Substitutions in a nanobody against a Bacteroidota exopolysaccharide biosynthesis O-acetyltransferase

Target sequence, possibly one domain of the enzyme: MRKLLWNFLSKIYPLFLRKRYRMNIGKNVIISYKARLDKSINPSGIYIGDNTWILANSLILAHDHLRSLKLDTHIGSNCLIGVDSIIMPGITIGNHVVVGAGAIVTKNIKSNCIVAGNPAKVIKEGVKLNDKGQLINEII

Starting nanobody (VHH, 116 residues): EVQLVESGGGLVQAGGSLRLFCAASGFTFSGDPMAWLRQAPGKRREWVALIDPDGDAVYADSVKDRFTISRDNAKNTVSLQMNSLKPEDTAIYFCARGSEDEDDLWGQGTQVTVSS

The two are predicted to dock like this:
């Protein structure tokens, strides 16, 4: 595994986002540098809980440009935000949630589930994730 | 062939400045993070500066406010401006490309020697 720079950037990037943009990011969070977070309009309105992984090309919105509203977006702990997914502004996602690749999250999502699709819908319940974005004893 | 080539190293007096360059060939690195690392004799390779595709830069504490990383996508280059150099900055400096999809790509390095 020769992705040392990727691993390092993914760990340091949350620290940079906290300091430069005042984002509310918990411990042991991994954020792909290819993820797009609201750095300009409402960066302080982004909340990400401990042990959550934000994967590449995901879009975390905290601003509704059409209505000129700042809408805080909360993602809980131990979540995996899949590649190319979109979290709409003002959404609250609970803990231990998997947002499937390419999912478009338009409504709040309760804890302990997997959502997928556009619009995203719950496809499995009763899941938990470890601190590495992996399902625990729930792989079926 | 895909490679990174560093240049601009040399001997400089303490307090002086150098600008390192890194040129990519065989690929375009506009969408990848780029980094400078260094390795002093007998020590582990350590990171110096990183720049993401959006131009946001992160620096090691030891070089913060003295070094500036920048990228020029039109020229397919990354540079490191090093000011207020100290003997402790003496090292081989390596350019590297990070990628989510591929292994890290490393240059062969360029020597920087800072005399007191």
């Amino acid at each position: 595994m020769r992705k040392l720079l990727w691993n390092f950037l993914s760990k340091i990037y949350p620290l940079f986002l906290r300091k430069r943009y005042r984002m509310n990011i918990g411990k042991n969070v991994i954020i792909s540098y290819k993820a797009r977070l609201d750095k300009s309009i409402n960066p302080s309105g982004i909340y990400i809980g401990d042990n959550t992984w934000i994967l590449a090309n995901s879009l975390i919105l905290a601003h509704d440009h059409l209505r000129s509203l700042k809408l805080d977006t909360h993602i809980g702990s131990n979540c995996l935000i899949g590649v190319d997914s979109i979290i709409m502004p003002g959404i609250t996602i609970g803990n231990h949630v998997v947002v499937g690749a390419g999912a478009i999250v338009t409504k709040n999502i309760k804890s302990n589930c997997i959502v997928a699709g556009n619009p995203a819908k719950v496809i499995k319940e009763g899941v938990k994730l470890n601190d590495k974005g992996q399902l625990i004893n729930e792989i079926i | 062939e895909v490679q990174l080539v560093e240049s601009g190293g040399g001997l400089v007096q303490a307090g002086g400045s150098l600008r390192l360059f890194c040129a990519a060939s065989g690929f375009t690195f506009s969408g990848d993070p780029m980094a400078w690392l260094r390795q002093a004799p007998g020590k582990r390779r350590e990171w110096v500066a990183l720049i993401d595709p959006d131009g946001d830069a992160v620096y090691a504490d030891s070089v913060k406010d003295r070094f500036t990383i920048s990228r020029d996508n039109a020229k397919n280059t990354v540079s490191l401006q090093m000011n207020s150099l100290k003997p402790e900055d003496t090292a081989i400096y390596f350019c590297a490309r990070g990628s989510e999809d591929e292994d890290d790509l490393w240059g062969q390095g360029t020597q920087v020697t800072v005399s007191s």

The target site comprised helical residues Leu4, Leu5, Trp6, Phe8, Leu9, Ile12, Tyr13, Phe16 and Tyr21, and loop residues Arg2, Lys3, Ser32, Tyr33, Lys34, Lys39 and Ala56. Numbering is sequential along each chain, not by an antibody scheme.

All structures and outcomes here were computed, and none was measured. Each round made one substitution in the parent, the best design up to that point, and was compared with it. The starting nanobody could not be placed reliably on the target.

Round 1. Binder Glu102 to Gly, in CDR3, left the ranking essentially unchanged. Removing the acidic side chain should have loosened the loop, but the nanobody's position remained uncertain. The parent was kept.

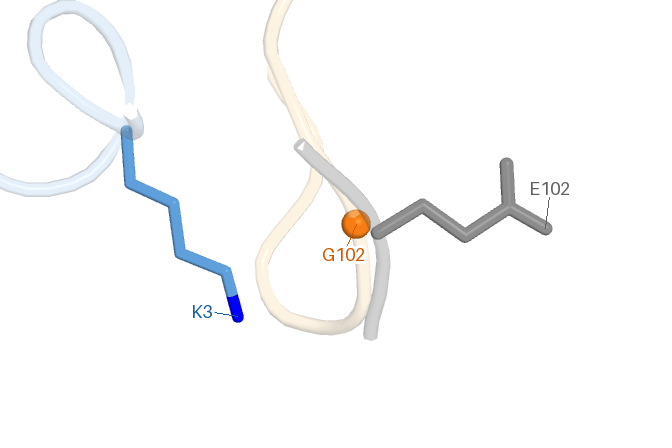
Binder Glu102 to Gly with target Lys3, showing the old side chain in gray, the new one in orange and target residues in blue. Throughout, dashed lines are the polar contacts of just the one model drawn; the text counts only contacts that most of the models share.

Round 2. Binder Gly98 to Ile, also in CDR3, ranked about level with the parent and was not kept. The added hydrophobic bulk produced no dependable binding mode, so no contacts could be assigned.

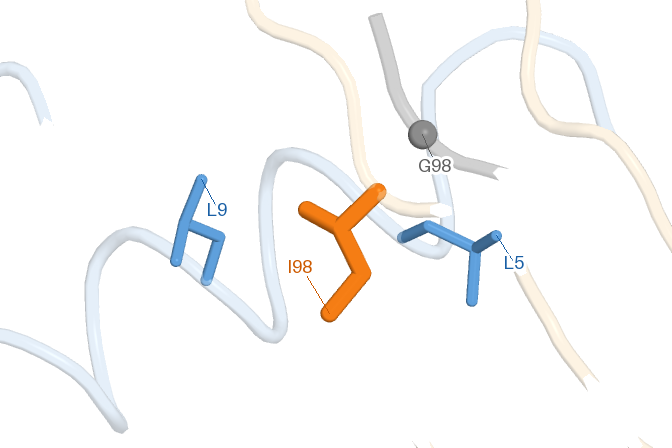
Binder Gly98 to Ile with target Leu5 and Leu9.

Round 3. Binder Asp56 to Leu, in CDR2, was computed to be neutral and was set aside. With neither version convincingly docked, the exchange of charge for hydrocarbon said little about this position.

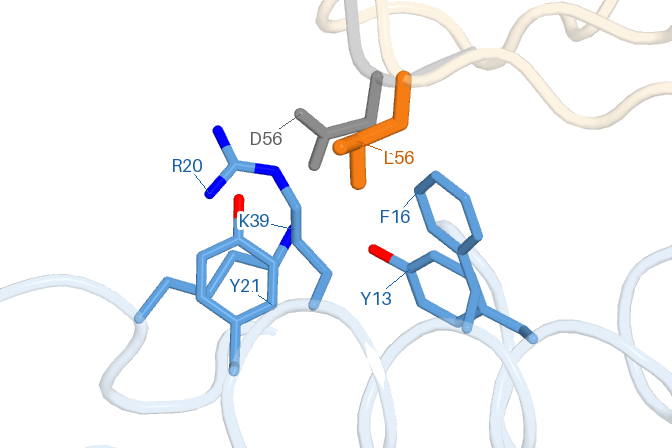
Binder Asp56 to Leu with target Tyr13, Phe16, Arg20, Tyr21 and Lys39.

Round 4. Binder Asp103 to His, in CDR3, made no real difference to predicted affinity. Placement was as uncertain with the imidazole as with the carboxylate, and the starting sequence remained the parent.

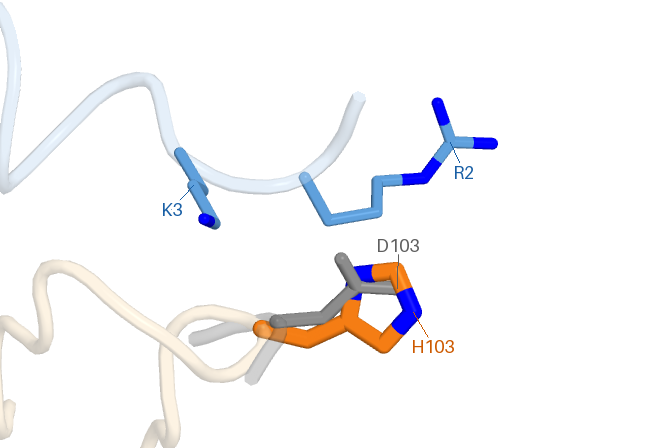
Binder Asp103 to His with target Arg2 and Lys3.

Round 5. Binder Asp52 to Met, in CDR2, increased predicted affinity greatly. The nanobody now adopted a defined position, with Met52 against target Leu9, Tyr13 and Tyr33. Burying a carboxylate among such residues is costly, whereas methionine is nonpolar and flexible enough to fit between them, which probably explained the gain. This became the parent.

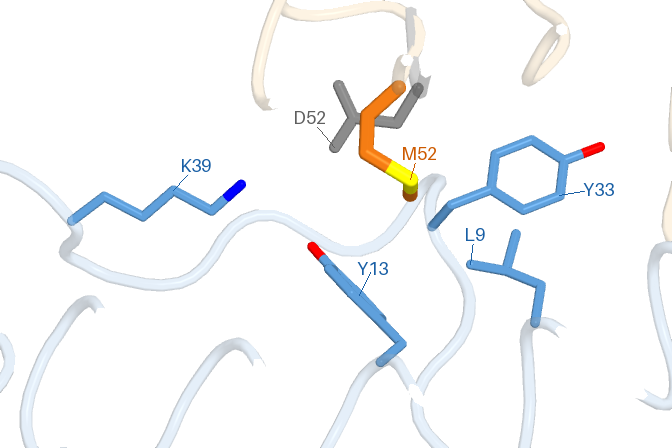
Binder Asp52 to Met with target Leu9, Tyr13, Tyr33 and Lys39.

Round 6. Binder Asp56 to Met, in CDR2, weakened the modelled interaction and was dropped. Asp56 had lain against target Phe16 and Tyr21, hydrogen bonding to Tyr21 and forming a salt bridge with Lys39. Methionine retained only Phe16. The lost polar bonds apparently outweighed new contacts elsewhere, from binder Trp47 to target Leu5 and from binder Glu100 to target Ser32 and the Tyr33 backbone.

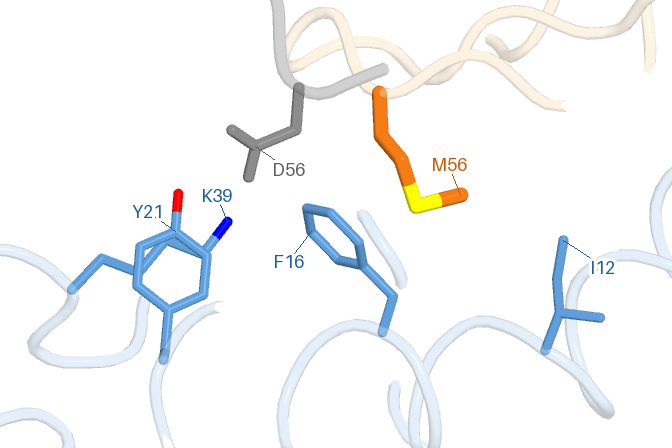
Binder Asp56 to Met with target Ile12, Phe16, Tyr21 and Lys39.

Round 7. Binder Arg97 to Leu, in CDR3, ranked worse, so arginine stayed. Both side chains only grazed target Leu5, and the contacts did not explain the decline.

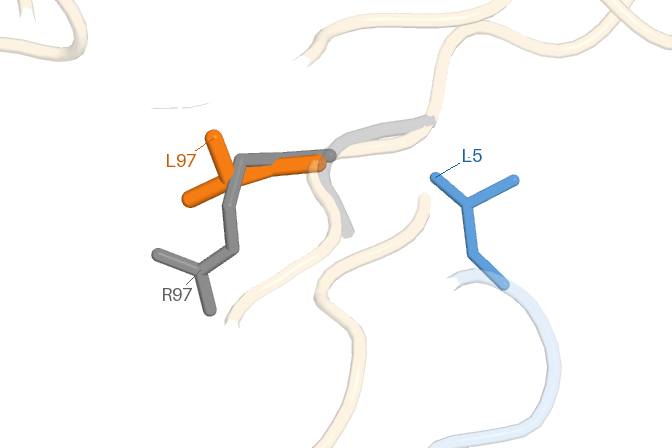
Binder Arg97 to Leu with target Leu5.

Round 8. Binder Asp104 to Asn, in CDR3, was computed to be strongly unfavorable and was discarded. Asp104 had nestled against target Lys3, Leu4 and Leu5, hydrogen bonding to the backbone of both leucines while its own backbone paired with that of Arg2. This suggested a carboxylate capping the start of the helix, where free amide groups favor a negative charge. Neutral asparagine shifted to target Met1 and Arg2. Elsewhere, binder Met52 lost target Leu9, binder Asp56 lost its packing with target Tyr21, and binder Glu100 lost its bond to target Lys3. New contacts from binder Trp47 and Glu100 did not compensate.

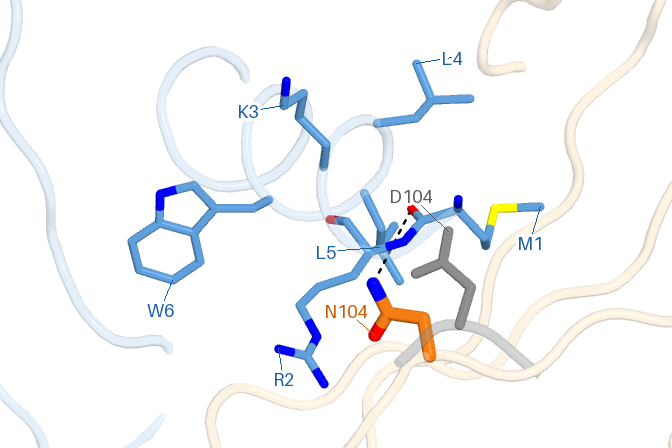
Binder Asp104 to Asn with target residues Met1 through Trp6.

Round 9. Binder Asp101 to Tyr, in CDR3, decreased predicted affinity and was not carried forward. A salt bridge with target Lys34 gave way to glancing contacts with target Lys3, Lys34 and Ala56. The ring seemed to find too little surface to make up for the missing charge pair, even though binder Glu100 gained contact with target Ser32.

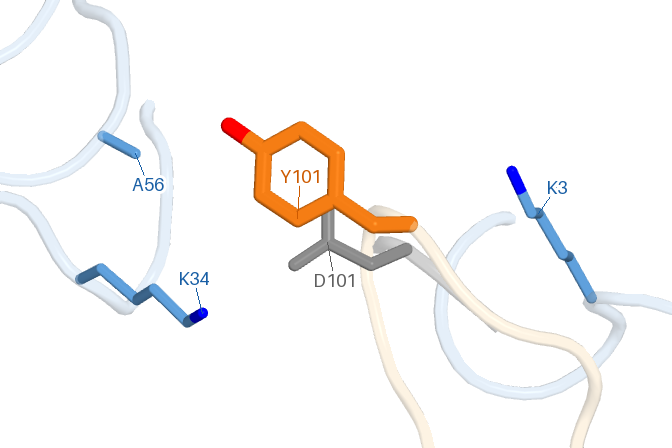
Binder Asp101 to Tyr with target Lys3, Lys34 and Ala56.

Round 10. With binder Asp103 to Ser, in CDR3, the modelled interaction got weaker, and the parent stood. Aspartate had rested against target Arg2, which the smaller serine hardly reached. Losing that contact, and perhaps a general attraction to the basic N-terminus, was the likely cost. Extra contacts from binder Glu100 to target Ser32 and Tyr33 did not offset it.

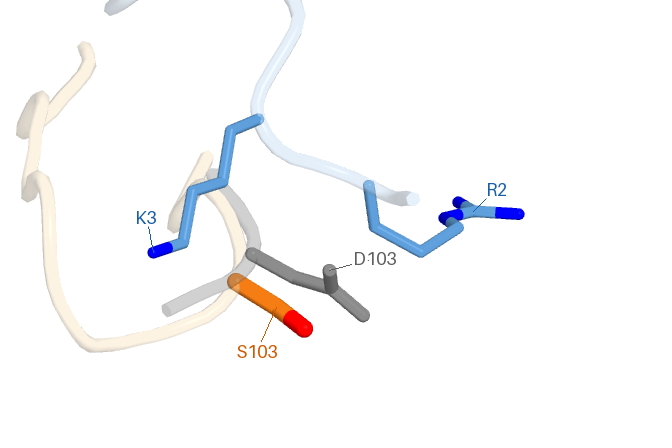
Binder Asp103 to Ser with target Arg2 and Lys3.

Round 11. Binder Asp101 to Glu, in CDR3, ranked about the same and was not adopted. The longer acid preserved the salt bridge with target Lys34, while binder Glu100 gained contact with target Ser32 and binder Met52 lost target Tyr33. Taken with the tyrosine result, this suggested that charge mattered more than exact length here.

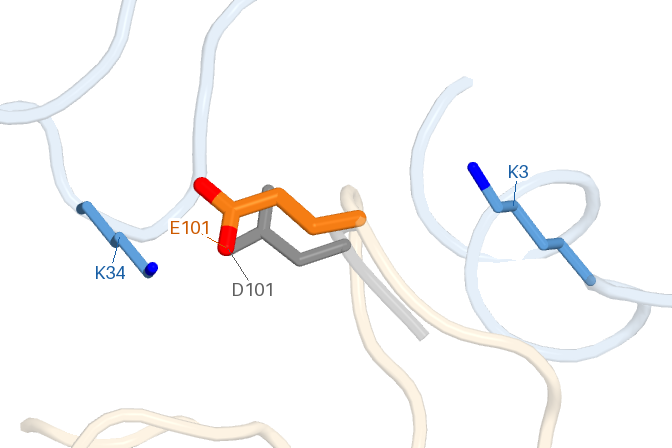
Binder Asp101 to Glu with target Lys3 and Lys34.

Round 12. Binder Val58 to Ile, in CDR2, was computed to be favorable. Valine had touched target Phe16, and isoleucine reached Ile12 as well. One extra carbon probably covered more of the helix's nonpolar face while preserving the branched shape. The new parent carried Met52 and Ile58.

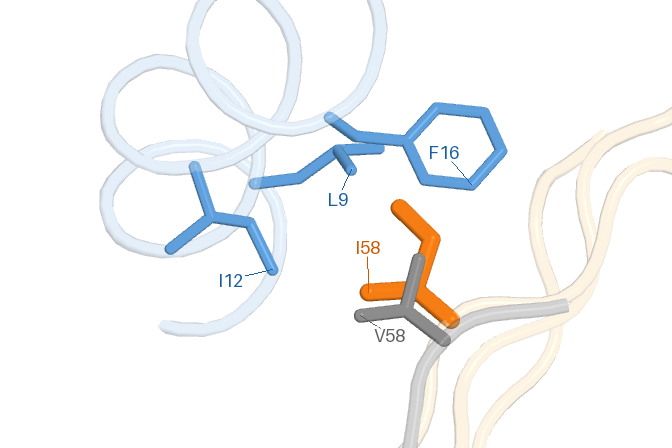
Binder Val58 to Ile with target Leu9, Ile12 and Phe16.

Round 13. Binder Asp56 to Phe, in CDR2, sharply decreased predicted affinity and was discarded. Like methionine, phenylalanine kept target Phe16 but gave up Tyr21 and the Lys39 salt bridge. Binder Ile58 also lost target Phe16, perhaps crowded out by the ring, and binder Glu100 lost its backbone hydrogen bond to target Tyr33. In the docked nanobody, position 56 appeared to need its carboxylate despite the aromatic neighbors.

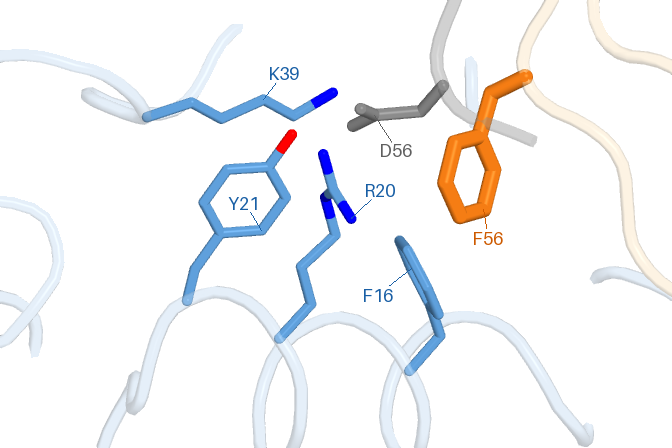
Binder Asp56 to Phe with target Phe16, Arg20, Tyr21 and Lys39.

Round 14. Binder Glu100 to Leu, in CDR3, ranked far worse, leaving the parent in place. Leucine maintained the packing against target Trp6 and Tyr33 and the backbone hydrogen bond to Tyr33. However, the hydrogen bond to target Ser32 and the backbone bond to target Lys3 disappeared, and binder Ile58 lost target Ile12. Glutamate probably suited this spot because its carbon chain could lie along the rings while its tip remained polar.

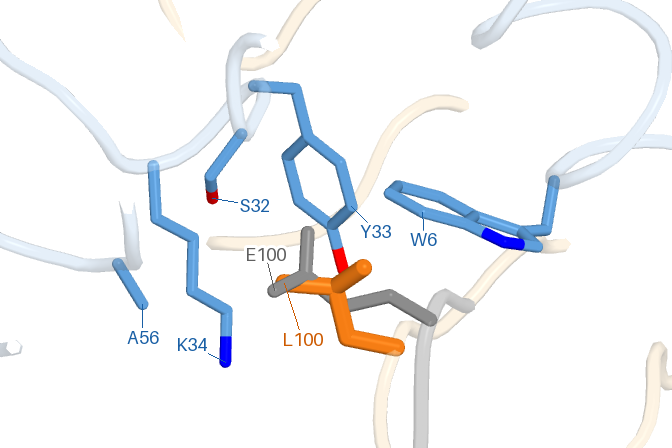
Binder Glu100 to Leu with target Trp6, Ser32, Tyr33, Lys34 and Ala56.

Round 15. Binder Pro33 to Phe, in CDR1, strengthened the modelled interaction and was kept. Proline had contacted target Leu9 and Tyr33, and phenylalanine added Leu5 and Trp6, plausibly filling this hydrophobic patch more completely. Binder framework residues Leu37 and Trp106 also came against target Leu5, while binder Ala35 lost contact with it.

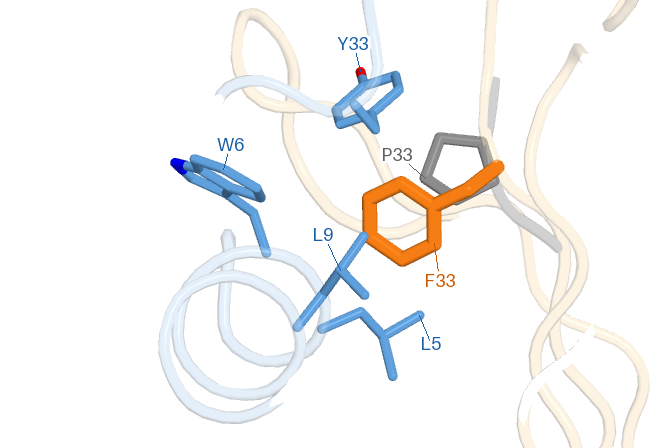
Binder Pro33 to Phe with target Leu5, Trp6, Leu9 and Tyr33.

The best design combined Asp52 to Met, Val58 to Ile and Pro33 to Phe. It ranked far better than the start and had a confidently predicted interface.

Final sequence: EVQLVESGGGLVQAGGSLRLFCAASGFTFSGDFMAWLRQAPGKRREWVALIMPDGDAIYADSVKDRFTISRDNAKNTVSLQMNSLKPEDTAIYFCARGSEDEDDLWGQGTQVTVSS

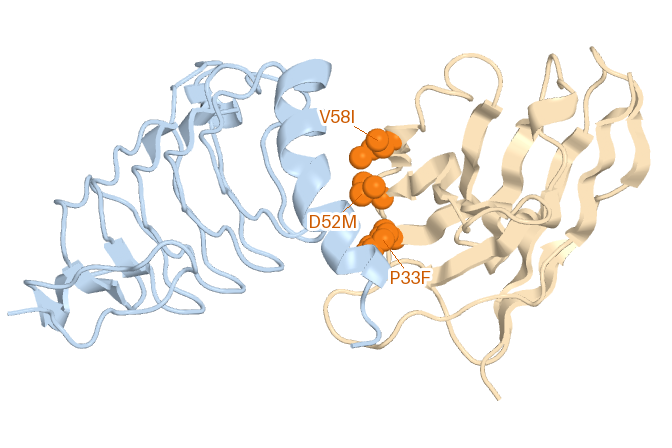
The whole final complex, with the target in pale blue, the binder in pale orange and side chains that differ from the start as orange spheres.

Overall, the predictions favored a hydrophobic center bordered by acidic residues. The center called for an aromatic ring at binder position 33 against target Leu5, Trp6, Leu9 and Tyr33, a flexible nonpolar chain at 52 against Leu9 and Tyr13, and a branched aliphatic chain at 58 against Ile12 and Phe16. Binder Leu37, Trp47, Leu50, Pro53 and Trp106 extended this surface, though they were never varied.

At the border, the predictions favored binder Asp56 for target Tyr21 and Lys39, Glu100 for Ser32 and the nearby rings, either acid at 101 for Lys34, Asp103 for Arg2, and Asp104 for the backbone at the start of the helix. Binder Asp54, also untested, paired with target Lys39. The choices they disfavored were aspartate at 52, leucine in place of Arg97, and uncharged replacements for the border acids, even one as similar in shape as asparagine at 104.